The target is the antibiotic biosynthesis monooxygenase from Mycobacterium.

Target sequence: MPVTVILELKLKPESVPAAREVMGRALQVTRAFDGNLRTDVLVDEDDEAHWIIYELWDTVEHDEAYRAFRAGEGKLTELPPLLAAPPVKTRYITSDI

Starting antibody Fv, numbered sequentially along each chain: VH: QVQLVQSGGGLVKPGGSLRLSCAASGFSISRSWMSWIRQAPGKGLEWVSDIYLYNDETEYADFVKGRLTISRDNVKNSMYLHMNSLRVEDTAVYYCARLYFPKIVWGQGTLVTVSA VL: EIVMTQSPGTLSLSPGETATLSCRASQMDPKGYVAWYQQRRGQAPRLLIYGASLRATDTPDRFRGSGSGTDFILTISRLEPEDFAVYYCQYGQRGGTTFGQGTKLEIK

Predicted structure:
């Protein structure tokens, strides 16, 4: 069953240009990772330092394998210094409503 | 156990047609970014066509000029390359591939020979 | 449209030596990705390196990818007999994929 992941990023305002570069490179790998169906960067129209990364994964197992990659070999060491707050990750299932 | 098994190649005359088949196991082909890639004898790899996961949109290399089309059959878990108006320069081994990291899967290749 | 240019066309070395293969992209696109493939004679291509520098599953640690922007390098240390093959760099993205023309690594 596909799952949706919402990753909320709150950037330091002065770090927005650097974050564009770091996340641009990172998401190239994300979009080509096994089970990634879609990945979009959504920028809050009232706050350019507030981003939502929308991710659609084929299964929970694919999401978990990707997170394990980012905890290990794929760790994004350049991202934490650019953040004003810890990232917030939430996973959703699609409703039949 | 992800696997791609190909069939359907052979010898055809210029102007002829063939359909190449690529059967998938260990994953659903309807949810995969799938490609056709070819390799002429003694030459390098050349991208031919893609099918996208979300809406089955297809993309083709310019050199196919509407002569080659890619399609998917989700019930049979198979992908096809429909080849029409074949030319001698279309002679190649044709691979189907699943292009997702960390594990790319290639079919074994199917030879298409276009010769008078 | 991205063009990938590989050099050299052919590289002649002996087992135990180090091979350095180059690939240059005509432009940088942040939504594309770079990968390296090995193809032994009579076989389908095999992924070695993705994301410019990450080793694929089962890629020996003597294979190292590096580079950024438009310039990418594949280094193969302590060459083994099975490493003598053709190597392709790839620029991949949604809506198309481009391969370099290949570098043949042959035994001297």
């Amino acid at each position: 069953m596909p799952v949706t992941v919402i990753l909320e990023l709150k950037l330091k305002p002065e770090s927005v240009p650097a974050a564009r570069e770091v996340m641009g490179r990172a998401l190239q790998v994300t979009r080509a990772f096994d089970g990634n169906l879609r990945t979009d960067v959504l920028v809050d129209e009232d706050d350019e330092a507030h981003w939502i990364i929308y991710e659609l994964w084929d299964t929970v197992e694919h999401d978990e394998a990707y997170r394990a990659f980012r905890a290990g070999e794929g760790k994004l060491t350049e991202l934490p210094p650019l953040l004003a707050a810890p990232p917030v990750k939430t996973r959703y299932i699609t409703s039949d409503i | 156990q992800v696997q791609l098994v190909q069939s359907g190649g052979g010898l055809v005359k210029p102007g002829g047609s063939l359909r190449l088949s690529c059967a998938a196991s260990g994953f659903s082909i309807s949810r995969s970014w799938m490609s056709w890639i070819r390799q002429a004898p003694g030459k390098g790899l050349e991208w031919v066509s893609d099918i996208y996961l979300y809406n089955d949109e297809t993309e083709y290399a310019d050199f196919v000029k509407g002569r080659l089309t890619i399609s998917r059959d989700n019930v049979k878990n198979s992908m096809y390359l429909h080849m029409n108006s074949l030319r001698v320069e279309d002679t190649a081994v044709y691979y189907c591939a699943r292009l997702y990291f960390p594990k790319i899967v290639w079919g074994q290749g199917t030879l298409v020979t276009v010769s008078a | 449209e991205i063009v990938m240019t590989q050099s050299p066309g052919t590289l002649s070395l002996s087992p135990g030596e180090t091979a350095t293969l180059s690939c240059r992209a005509s432009q940088m696109d942040p939504k594309g990705y770079v990968a390296w493939y090995q193809q032994r004679r009579g076989q389908a291509p095999r992924l070695l390196i993705y994301g410019a520098s990450l080793r694929a599953t089962d890629t020996p640690d003597r294979f190292r990818g590096s580079g950024s922007g438009t310039d990418f390098i594949l280094t193969i240390s302590r060459l083994e007999p099975e490493d003598f093959a053709v190597y392709y760099c790839q620029y991949g993205q949604r809506g198309g994929t481009t391969f370099g023309q290949g570098t043949k690594l042959e035994i001297k």

All structures and binding effects here are model predictions, and experiments might show something different.

What does the mutant heavy-chain Arg31→Lys / light-chain Lys31→Thr do to the starting design?

Result: It is predicted to diminish binding. The first replacement keeps a positive charge in CDR-H1, while the second removes one from CDR-L1. Neither antibody can be placed reliably on the target, so no contacts explain the difference. The starting design stays.

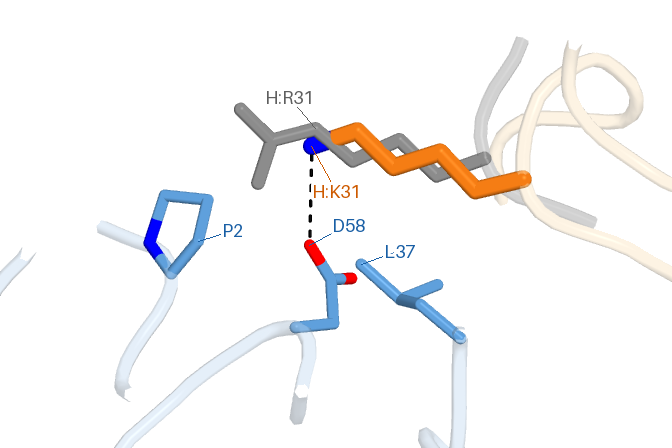
Heavy-chain Arg31→Lys, with the old side chain in gray, the new one in orange, and target Pro2, Leu37 and Asp58 in blue. These views use one predicted model apiece and draw its polar contacts as dashes; the text follows the consensus of the predictions, so the two can differ.

How does light-chain Pro30→Asn, in CDR-L1, fare?

Result: It is predicted to boost binding greatly, and this mutant becomes the best design so far. The antibody now takes up a defined position on the target, although the new asparagine only grazes target Arg31. So faint a contact hardly explains the gain. Proline restricts the backbone, and removing it may let the loop adopt a more suitable shape.

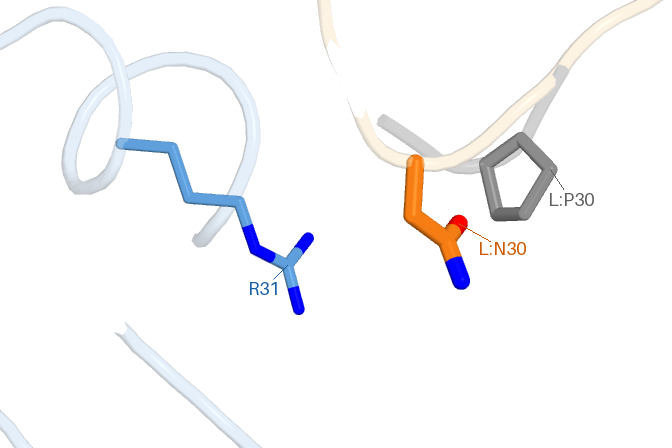
Light-chain Pro30→Asn beside target Arg31, with the old binder overlaid on the new pose.

What happens with heavy-chain Tyr52→Asn / light-chain Leu54→Tyr?

Result: The pair is predicted to boost binding, and both replacements are carried forward. In CDR-L2, the leucine only brushes target Val29 and Arg70, whereas the tyrosine lies against Phe69, Glu73 and Gly74 and hydrogen-bonds to Arg70. A ring with a polar tip plausibly suits this partly aromatic, partly charged patch.

Heavy-chain position 52, in CDR-H2, makes no consistent contact with either side chain, but its contribution cannot be separated out. The antibody also shifts, giving up the contact of heavy-chain Tyr54 with target Leu37 and the hydrogen bonds from light-chain Val34 and Thr57 to target Gln28 and Glu73, respectively.

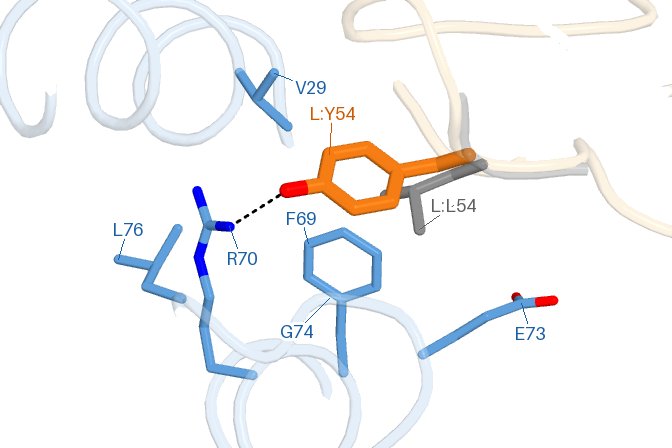
Light-chain Leu54→Tyr among target Val29, Phe69, Arg70, Glu73 and Gly74, with the old binder overlaid on the new pose.

What is the effect of heavy-chain Tyr54→Leu / Asp56→Gly, both in CDR-H2?

Result: This mutant is predicted to boost binding and becomes the best design so far. Neither old residue holds a stable contact. Afterward, the leucine just reaches target Leu37 and the glycine still makes none. A small hydrophobic contact or a more flexible loop could contribute, but the contacts say little about the cause.

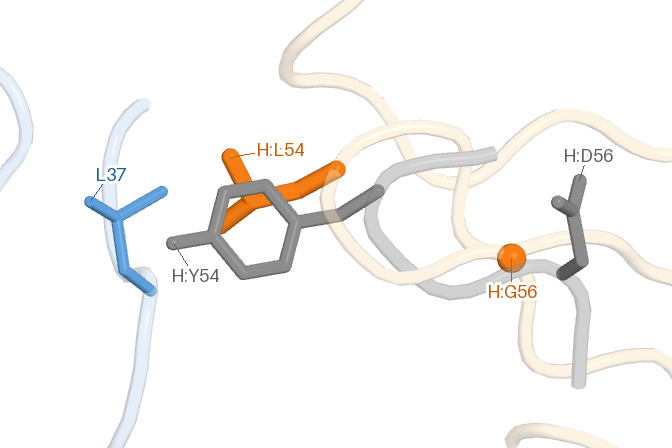
Heavy-chain Tyr54→Leu / Asp56→Gly, shown with target Leu37.

How does the design respond to heavy-chain Phe101→Gln / light-chain Tyr54→Arg?

Result: Predicted binding is sharply diminished, and the pair is dropped. Phe101, in CDR-H3, rests against target Val29, Ala32 and Phe33, while its backbone hydrogen-bonds to the backbone of Ala32 and Asp34. Glutamine keeps those bonds but packs only against Phe33.

The light-chain arginine touches target Gly74 and bonds to the backbone of Glu73, but it loses Phe69 and brings a positive charge close to Arg70. The antibody shifts, and light-chain Asn30 loses the hydrogen bonds it has by now formed to target Glu21 and Gln28. Reduced hydrophobic packing and charge repulsion may both matter.

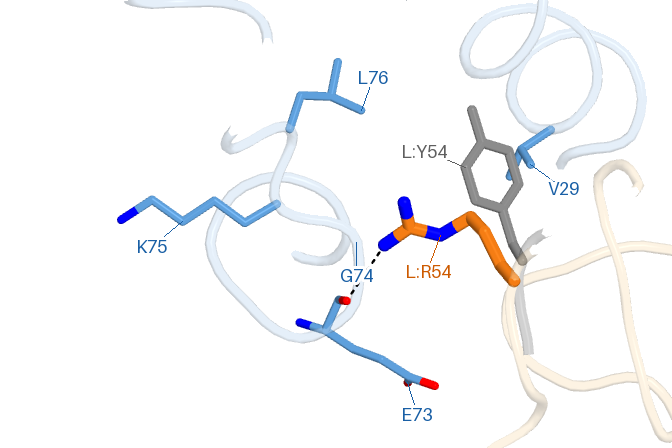
Light-chain Tyr54→Arg with target Val29, Glu73, Gly74, Lys75 and Leu76, the old binder superimposed on the new pose.

What about heavy-chain Leu54→Trp / Phe101→Leu?

Result: These replacements are predicted to diminish binding greatly, so neither is kept. Locally, little looks amiss: tryptophan makes fuller contact with target Leu37, and Leu101 reaches the same residues as phenylalanine. Farther away, light-chain Tyr50 loses target Val29, and light-chain Asn30 trades its hydrogen bonds to target Glu21 and Gln28 for one to Arg31. The cost may lie in this rearrangement or in a looser fit without the phenyl ring.

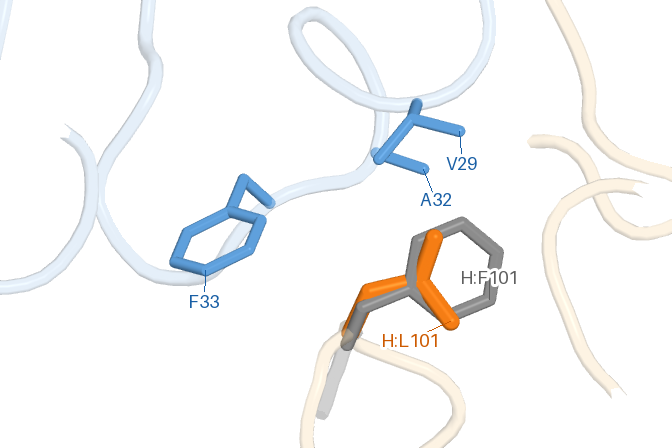
Heavy-chain Phe101→Leu against target Val29, Ala32 and Phe33.

What does heavy-chain Leu53→Lys do in CDR-H2?

Result: It is predicted to diminish binding strongly, and the best design so far is unchanged. Leucine has no lasting contact here, while lysine hydrogen-bonds to the backbone of target Asn36 and lies along Leu37. These added contacts do not explain the loss. One possibility is that, in this setting, they fail to repay the cost of drawing a charged group out of water.

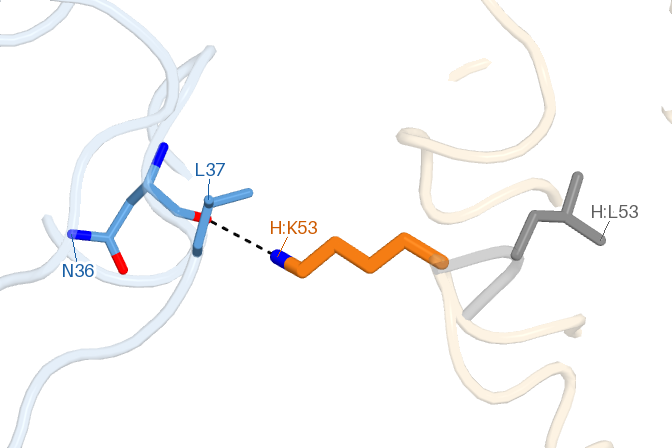
Heavy-chain Leu53→Lys next to target Asn36 and Leu37.

How does heavy-chain Phe101→Val compare with the best design so far?

Result: Valine is predicted to diminish binding, so phenylalanine stays. The backbone hydrogen bonds to target Ala32 and Asp34 survive, as does packing against Ala32 and Phe33, but the shorter side chain no longer reaches Val29. Because this replacement comes alone, it suggests that covering the whole hydrophobic patch adds something beyond the backbone pairing.

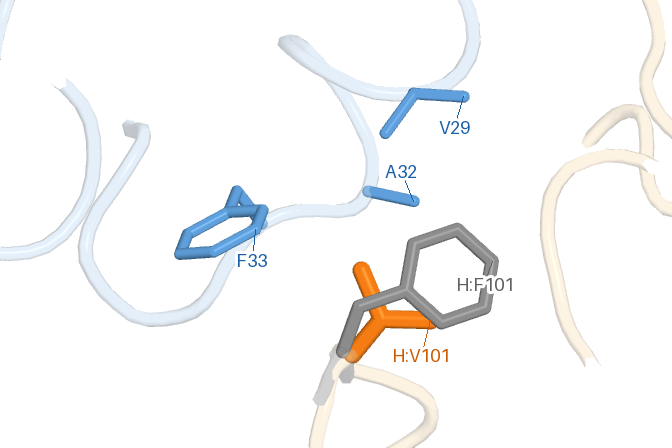
Heavy-chain Phe101→Val with target Val29, Ala32 and Phe33.

What follows from heavy-chain Tyr100→Trp / light-chain Arg94→Asp?

Result: The combination is predicted to diminish binding severely and is set aside. Beforehand, Tyr100 in CDR-H3 sits against target Phe33 and Asp34, and Arg94 in CDR-L3 skims target Arg31 and Ala32. The mutant has no reliable placement at all. Tryptophan may be too bulky, or the charge reversal may be unfavorable, and this pair cannot distinguish the two.

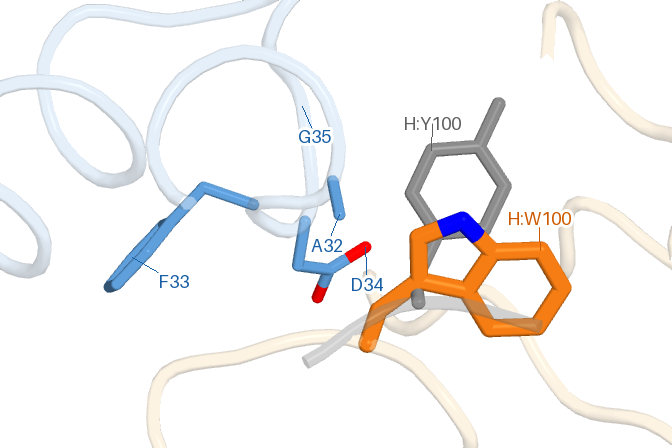
Heavy-chain Tyr100→Trp, shown with target Ala32, Phe33, Asp34 and Gly35.

Where does heavy-chain Tyr100→Gly / light-chain Tyr54→Leu lead?

Result: Modelled binding is diminished, and both tyrosines remain. Glycine gives up the packing against target Phe33 and Asp34 and only grazes Ala32. Leucine swaps the light-chain tyrosine's packing and hydrogen bond for glancing contacts with target Arg70 and Lys75. The antibody moves and picks up contacts elsewhere, but light-chain Asn30 loses its bonds to target Glu21 and Gln28. Either replacement could be responsible.

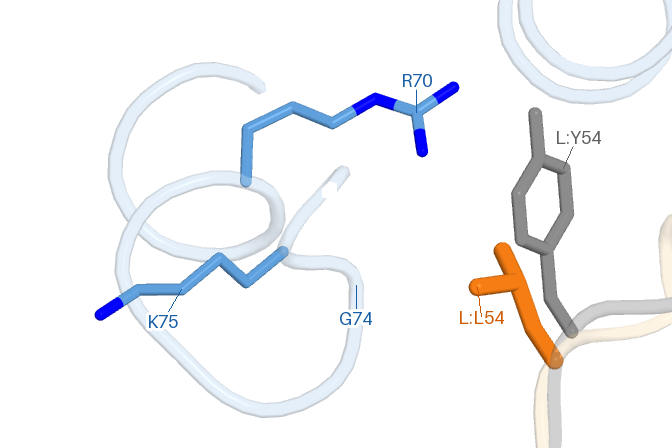
Light-chain Tyr54→Leu near target Arg70, Gly74 and Lys75, with the old binder overlaid on the new pose.

What does light-chain Lys31→Arg change?

Result: This CDR-L1 replacement is predicted to diminish binding and is not kept. Lysine lightly touches target Gln28, and with arginine the position gains a backbone hydrogen bond to that residue. The charge is the same, and the contacts offer no clear reason for the decline.

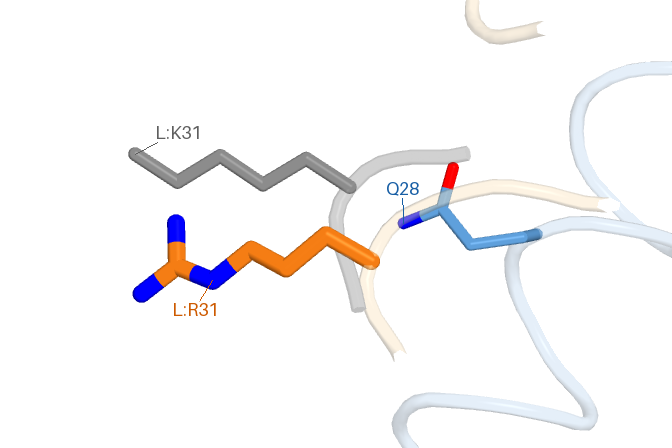
Light-chain Lys31→Arg beside target Gln28.

How does heavy-chain Phe101→Met / light-chain Gly51→Trp turn out?

Result: It is predicted to diminish binding greatly, and both replacements are discarded. The antibody no longer settles into a dependable position. Gly51, in CDR-L2, sits just within reach of target Val29, so there may be no room for tryptophan. Methionine also puts a flexible chain where a flat ring covers target Val29, Ala32 and Phe33, which could add to the loss.

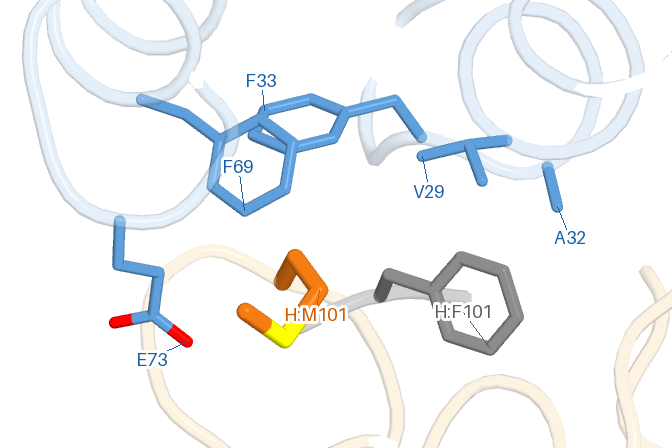
Heavy-chain Phe101→Met, shown with target Val29, Ala32, Phe33, Phe69 and Glu73.

What happens with heavy-chain Leu53→Lys / Tyr100→Ala?

Result: Together they are predicted to boost binding, making this mutant the best design so far. Unlike the leucine, Lys53 engages the target, hydrogen-bonding to the backbone of Arg31 and Asn36 and lying against Asn36 and Leu37. Ala100 keeps the contact with target Asp34 and lets go of Phe33. Elsewhere, heavy-chain Arg31 gains target Leu37 and heavy-chain Trp33 gains target Ala32. Light-chain Asn30 now meets target Gly24 but loses its backbone bond to Gln28.

The same lysine alone is strongly unfavorable in the predictions, so the alanine changes how it fares. Perhaps removing the bulky tyrosine lets the heavy-chain loops settle where the lysine's amino group can better reach backbone carbonyls. Alanine is not tested without the lysine.

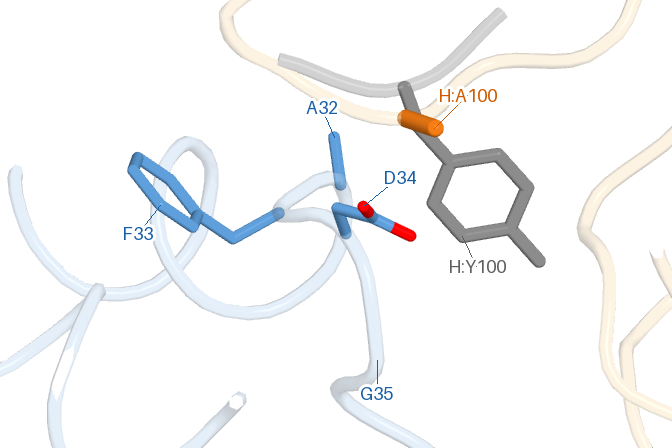
Heavy-chain Tyr100→Ala alongside target Ala32, Phe33, Asp34 and Gly35.

What is the effect of heavy-chain Arg98→His / light-chain Tyr33→Asn?

Result: The pair is predicted to diminish binding and is left behind. Arg98, in CDR-H3, forms a salt bridge with target Asp34, which the shorter, mostly neutral histidine does not maintain. In CDR-L1, asparagine exchanges the tyrosine's faint contacts with target Gln28, Val29 and Ala32 for packing against Arg25 and a hydrogen bond to its backbone. The lost salt bridge is a plausible cause, though light-chain Arg94 also ends up near the like-charged target Arg31.

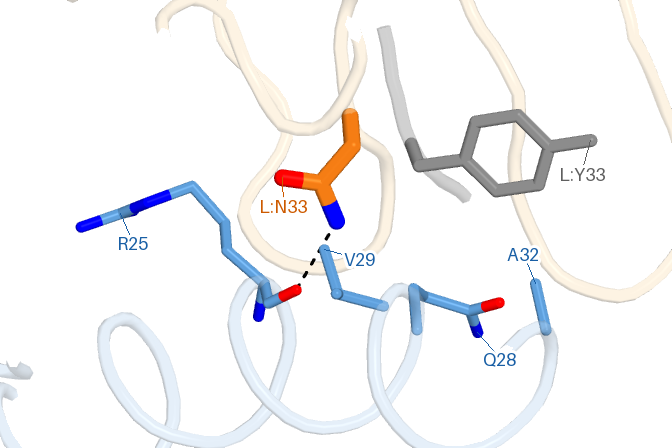
Light-chain Tyr33→Asn with target Arg25, Gln28, Val29 and Ala32.

How does the design respond to heavy-chain Phe101→Trp / light-chain Tyr50→Leu?

Result: Computed binding is greatly diminished, so neither replacement stays. Tryptophan preserves the contacts of Phe101. Tyr50, a framework residue, lies against target Val29, Phe33 and Phe69, whereas leucine reaches Val29 and Ala32 and loses the aromatic partners. The antibody shifts, with heavy-chain Trp33 leaving target Ala32 and light-chain Asn30 leaving Gly24 and Arg25. Ring-to-ring packing may matter here, although the leucine is not tested alone.

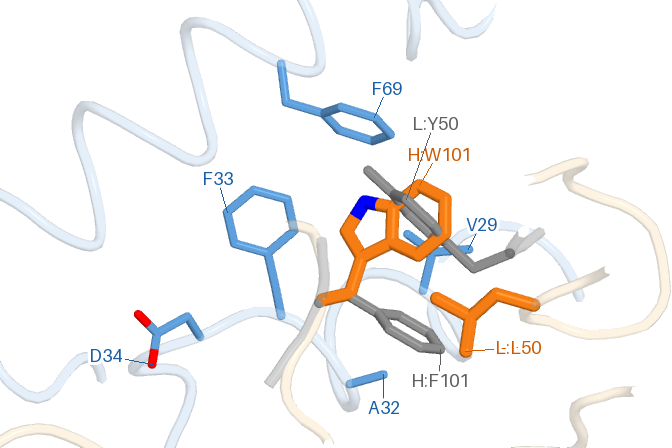
Heavy-chain Phe101→Trp / light-chain Tyr50→Leu among target Val29, Ala32, Phe33, Asp34 and Phe69.

What about heavy-chain Phe101→Trp / light-chain Asn30→His?

Result: This mutant is predicted to diminish binding and is not adopted. Tryptophan again keeps the phenylalanine's packing partners and backbone bonds. Histidine rests against target Glu21, in place of the asparagine's contacts with Gly24 and Arg25. The loss is smaller than with light-chain Tyr50→Leu, suggesting that the histidine is the less disruptive companion, but tryptophan's own effect remains unknown.

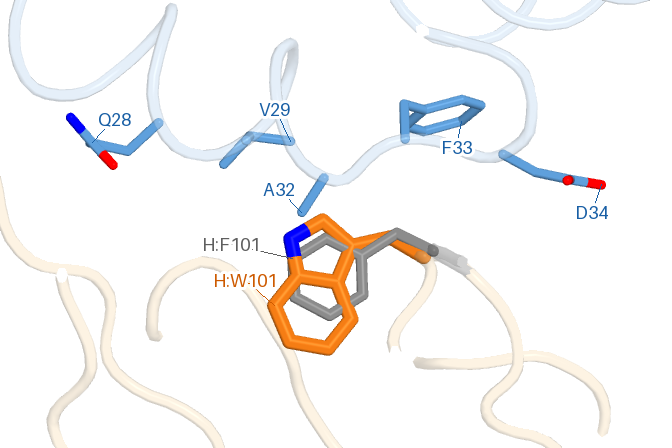
Heavy-chain Phe101→Trp with target Gln28, Val29, Ala32, Phe33 and Asp34.

What comes of heavy-chain Phe101→Leu / light-chain Tyr54→Ile?

Result: The two are predicted to diminish binding sharply, and the best design so far stands. Leucine retains the contacts at position 101, but isoleucine only brushes target Phe69 and loses Glu73 and Gly74. As the antibody repositions, heavy-chain Lys53 gains a salt bridge to target Asp58 and gives up its bonds to the backbone of Arg31 and Asn36. The new charge pair apparently does not make up for what is lost.

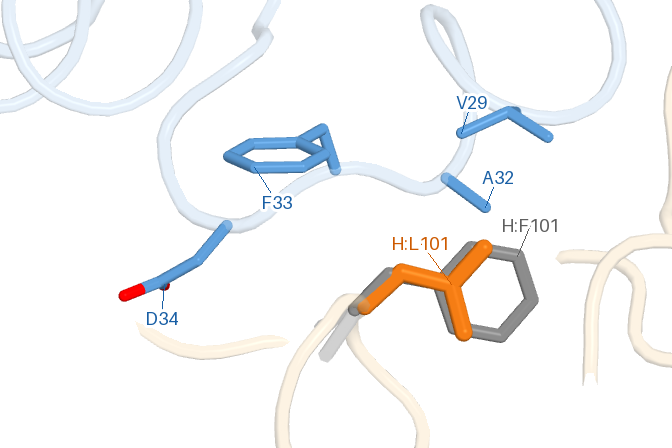
Heavy-chain Phe101→Leu beside target Val29, Ala32, Phe33 and Asp34.

How does heavy-chain Ala100→Leu fare?

Result: Leucine is predicted to diminish binding greatly, so alanine stays. The larger side chain keeps the contact with target Asp34 and adds Ala32, while light-chain Asn30 loses target Arg25. These modest changes do not fully explain so large a drop. It does fit the idea that, with heavy-chain Lys53 present, bulk at position 100 hinders the fit of the surrounding loops.

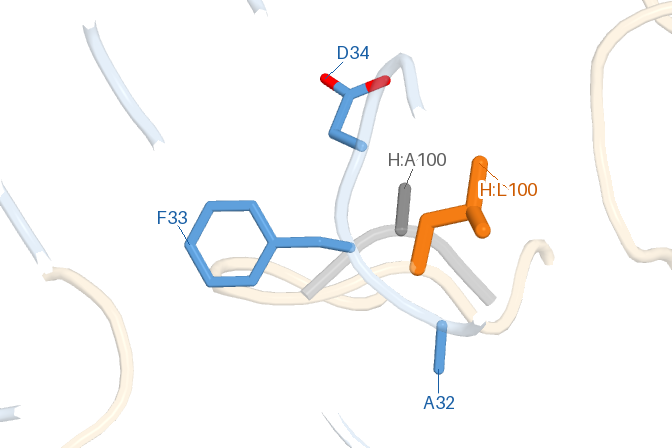
Heavy-chain Ala100→Leu against target Ala32, Phe33 and Asp34.

The overall best design carries heavy-chain Tyr52→Asn / Leu53→Lys / Tyr54→Leu / Asp56→Gly / Tyr100→Ala and light-chain Pro30→Asn / Leu54→Tyr. Together these are predicted to boost binding greatly over the start, and the interface is modelled with confidence.

Final sequence: VH: QVQLVQSGGGLVKPGGSLRLSCAASGFSISRSWMSWIRQAPGKGLEWVSDINKLNGETEYADFVKGRLTISRDNVKNSMYLHMNSLRVEDTAVYYCARLAFPKIVWGQGTLVTVSA VL: EIVMTQSPGTLSLSPGETATLSCRASQMDNKGYVAWYQQRRGQAPRLLIYGASYRATDTPDRFRGSGSGTDFILTISRLEPEDFAVYYCQYGQRGGTTFGQGTKLEIK

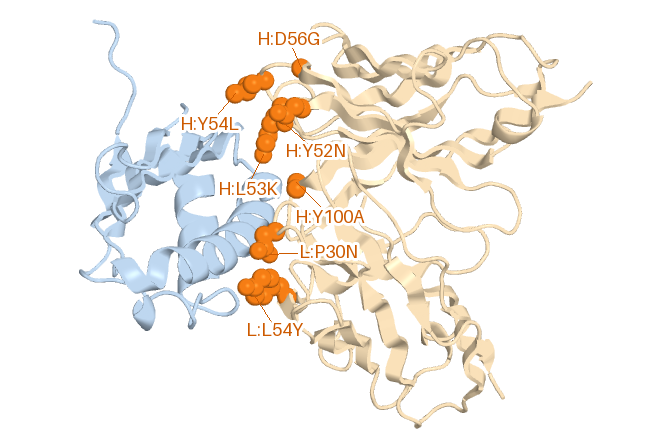
The whole final complex, with the target in pale blue, the binder in pale orange, and side chains that differ from the start as orange spheres.

Against this target, the predictions favor aromatic side chains over the hydrophobic surface formed by target Val29, Ala32, Phe33 and Phe69. Heavy-chain Phe101 covers much of it while pairing with the target backbone, and heavy-chain Pro102 adds contact with Phe33. Light-chain Tyr50 spans target Val29, Phe33 and Phe69, and light-chain Tyr54 extends the coverage to Glu73 and Gly74. Every mutant that replaces one of these aromatic residues has weaker predicted binding, though only Phe101→Val is tested alone.

Around that core, the predictions favor long, positively charged heavy-chain side chains with specific partners: Arg98 with target Asp34, Arg31 with target Asp58, and Lys53 with the backbone of target Arg31 and Asn36. The lysine pays off only alongside the small alanine at heavy-chain position 100. At the edges, heavy-chain Leu54 offers a hydrophobic partner to target Leu37, and light-chain position 30, beside target Gly24 and Arg25, does much better as asparagine than as proline.

The predictions argue against a bulky heavy-chain residue 100 when Lys53 is present, and against shrinking Phe101. Less certainly, since these replacements come in pairs, they also disfavor a large residue at light-chain position 51, a positive charge next to target Arg70, and giving up the salt bridge to target Asp34. An extra hydrogen bond or contact is not enough reason to keep a replacement, because several mutants gain one and are still predicted to bind less well.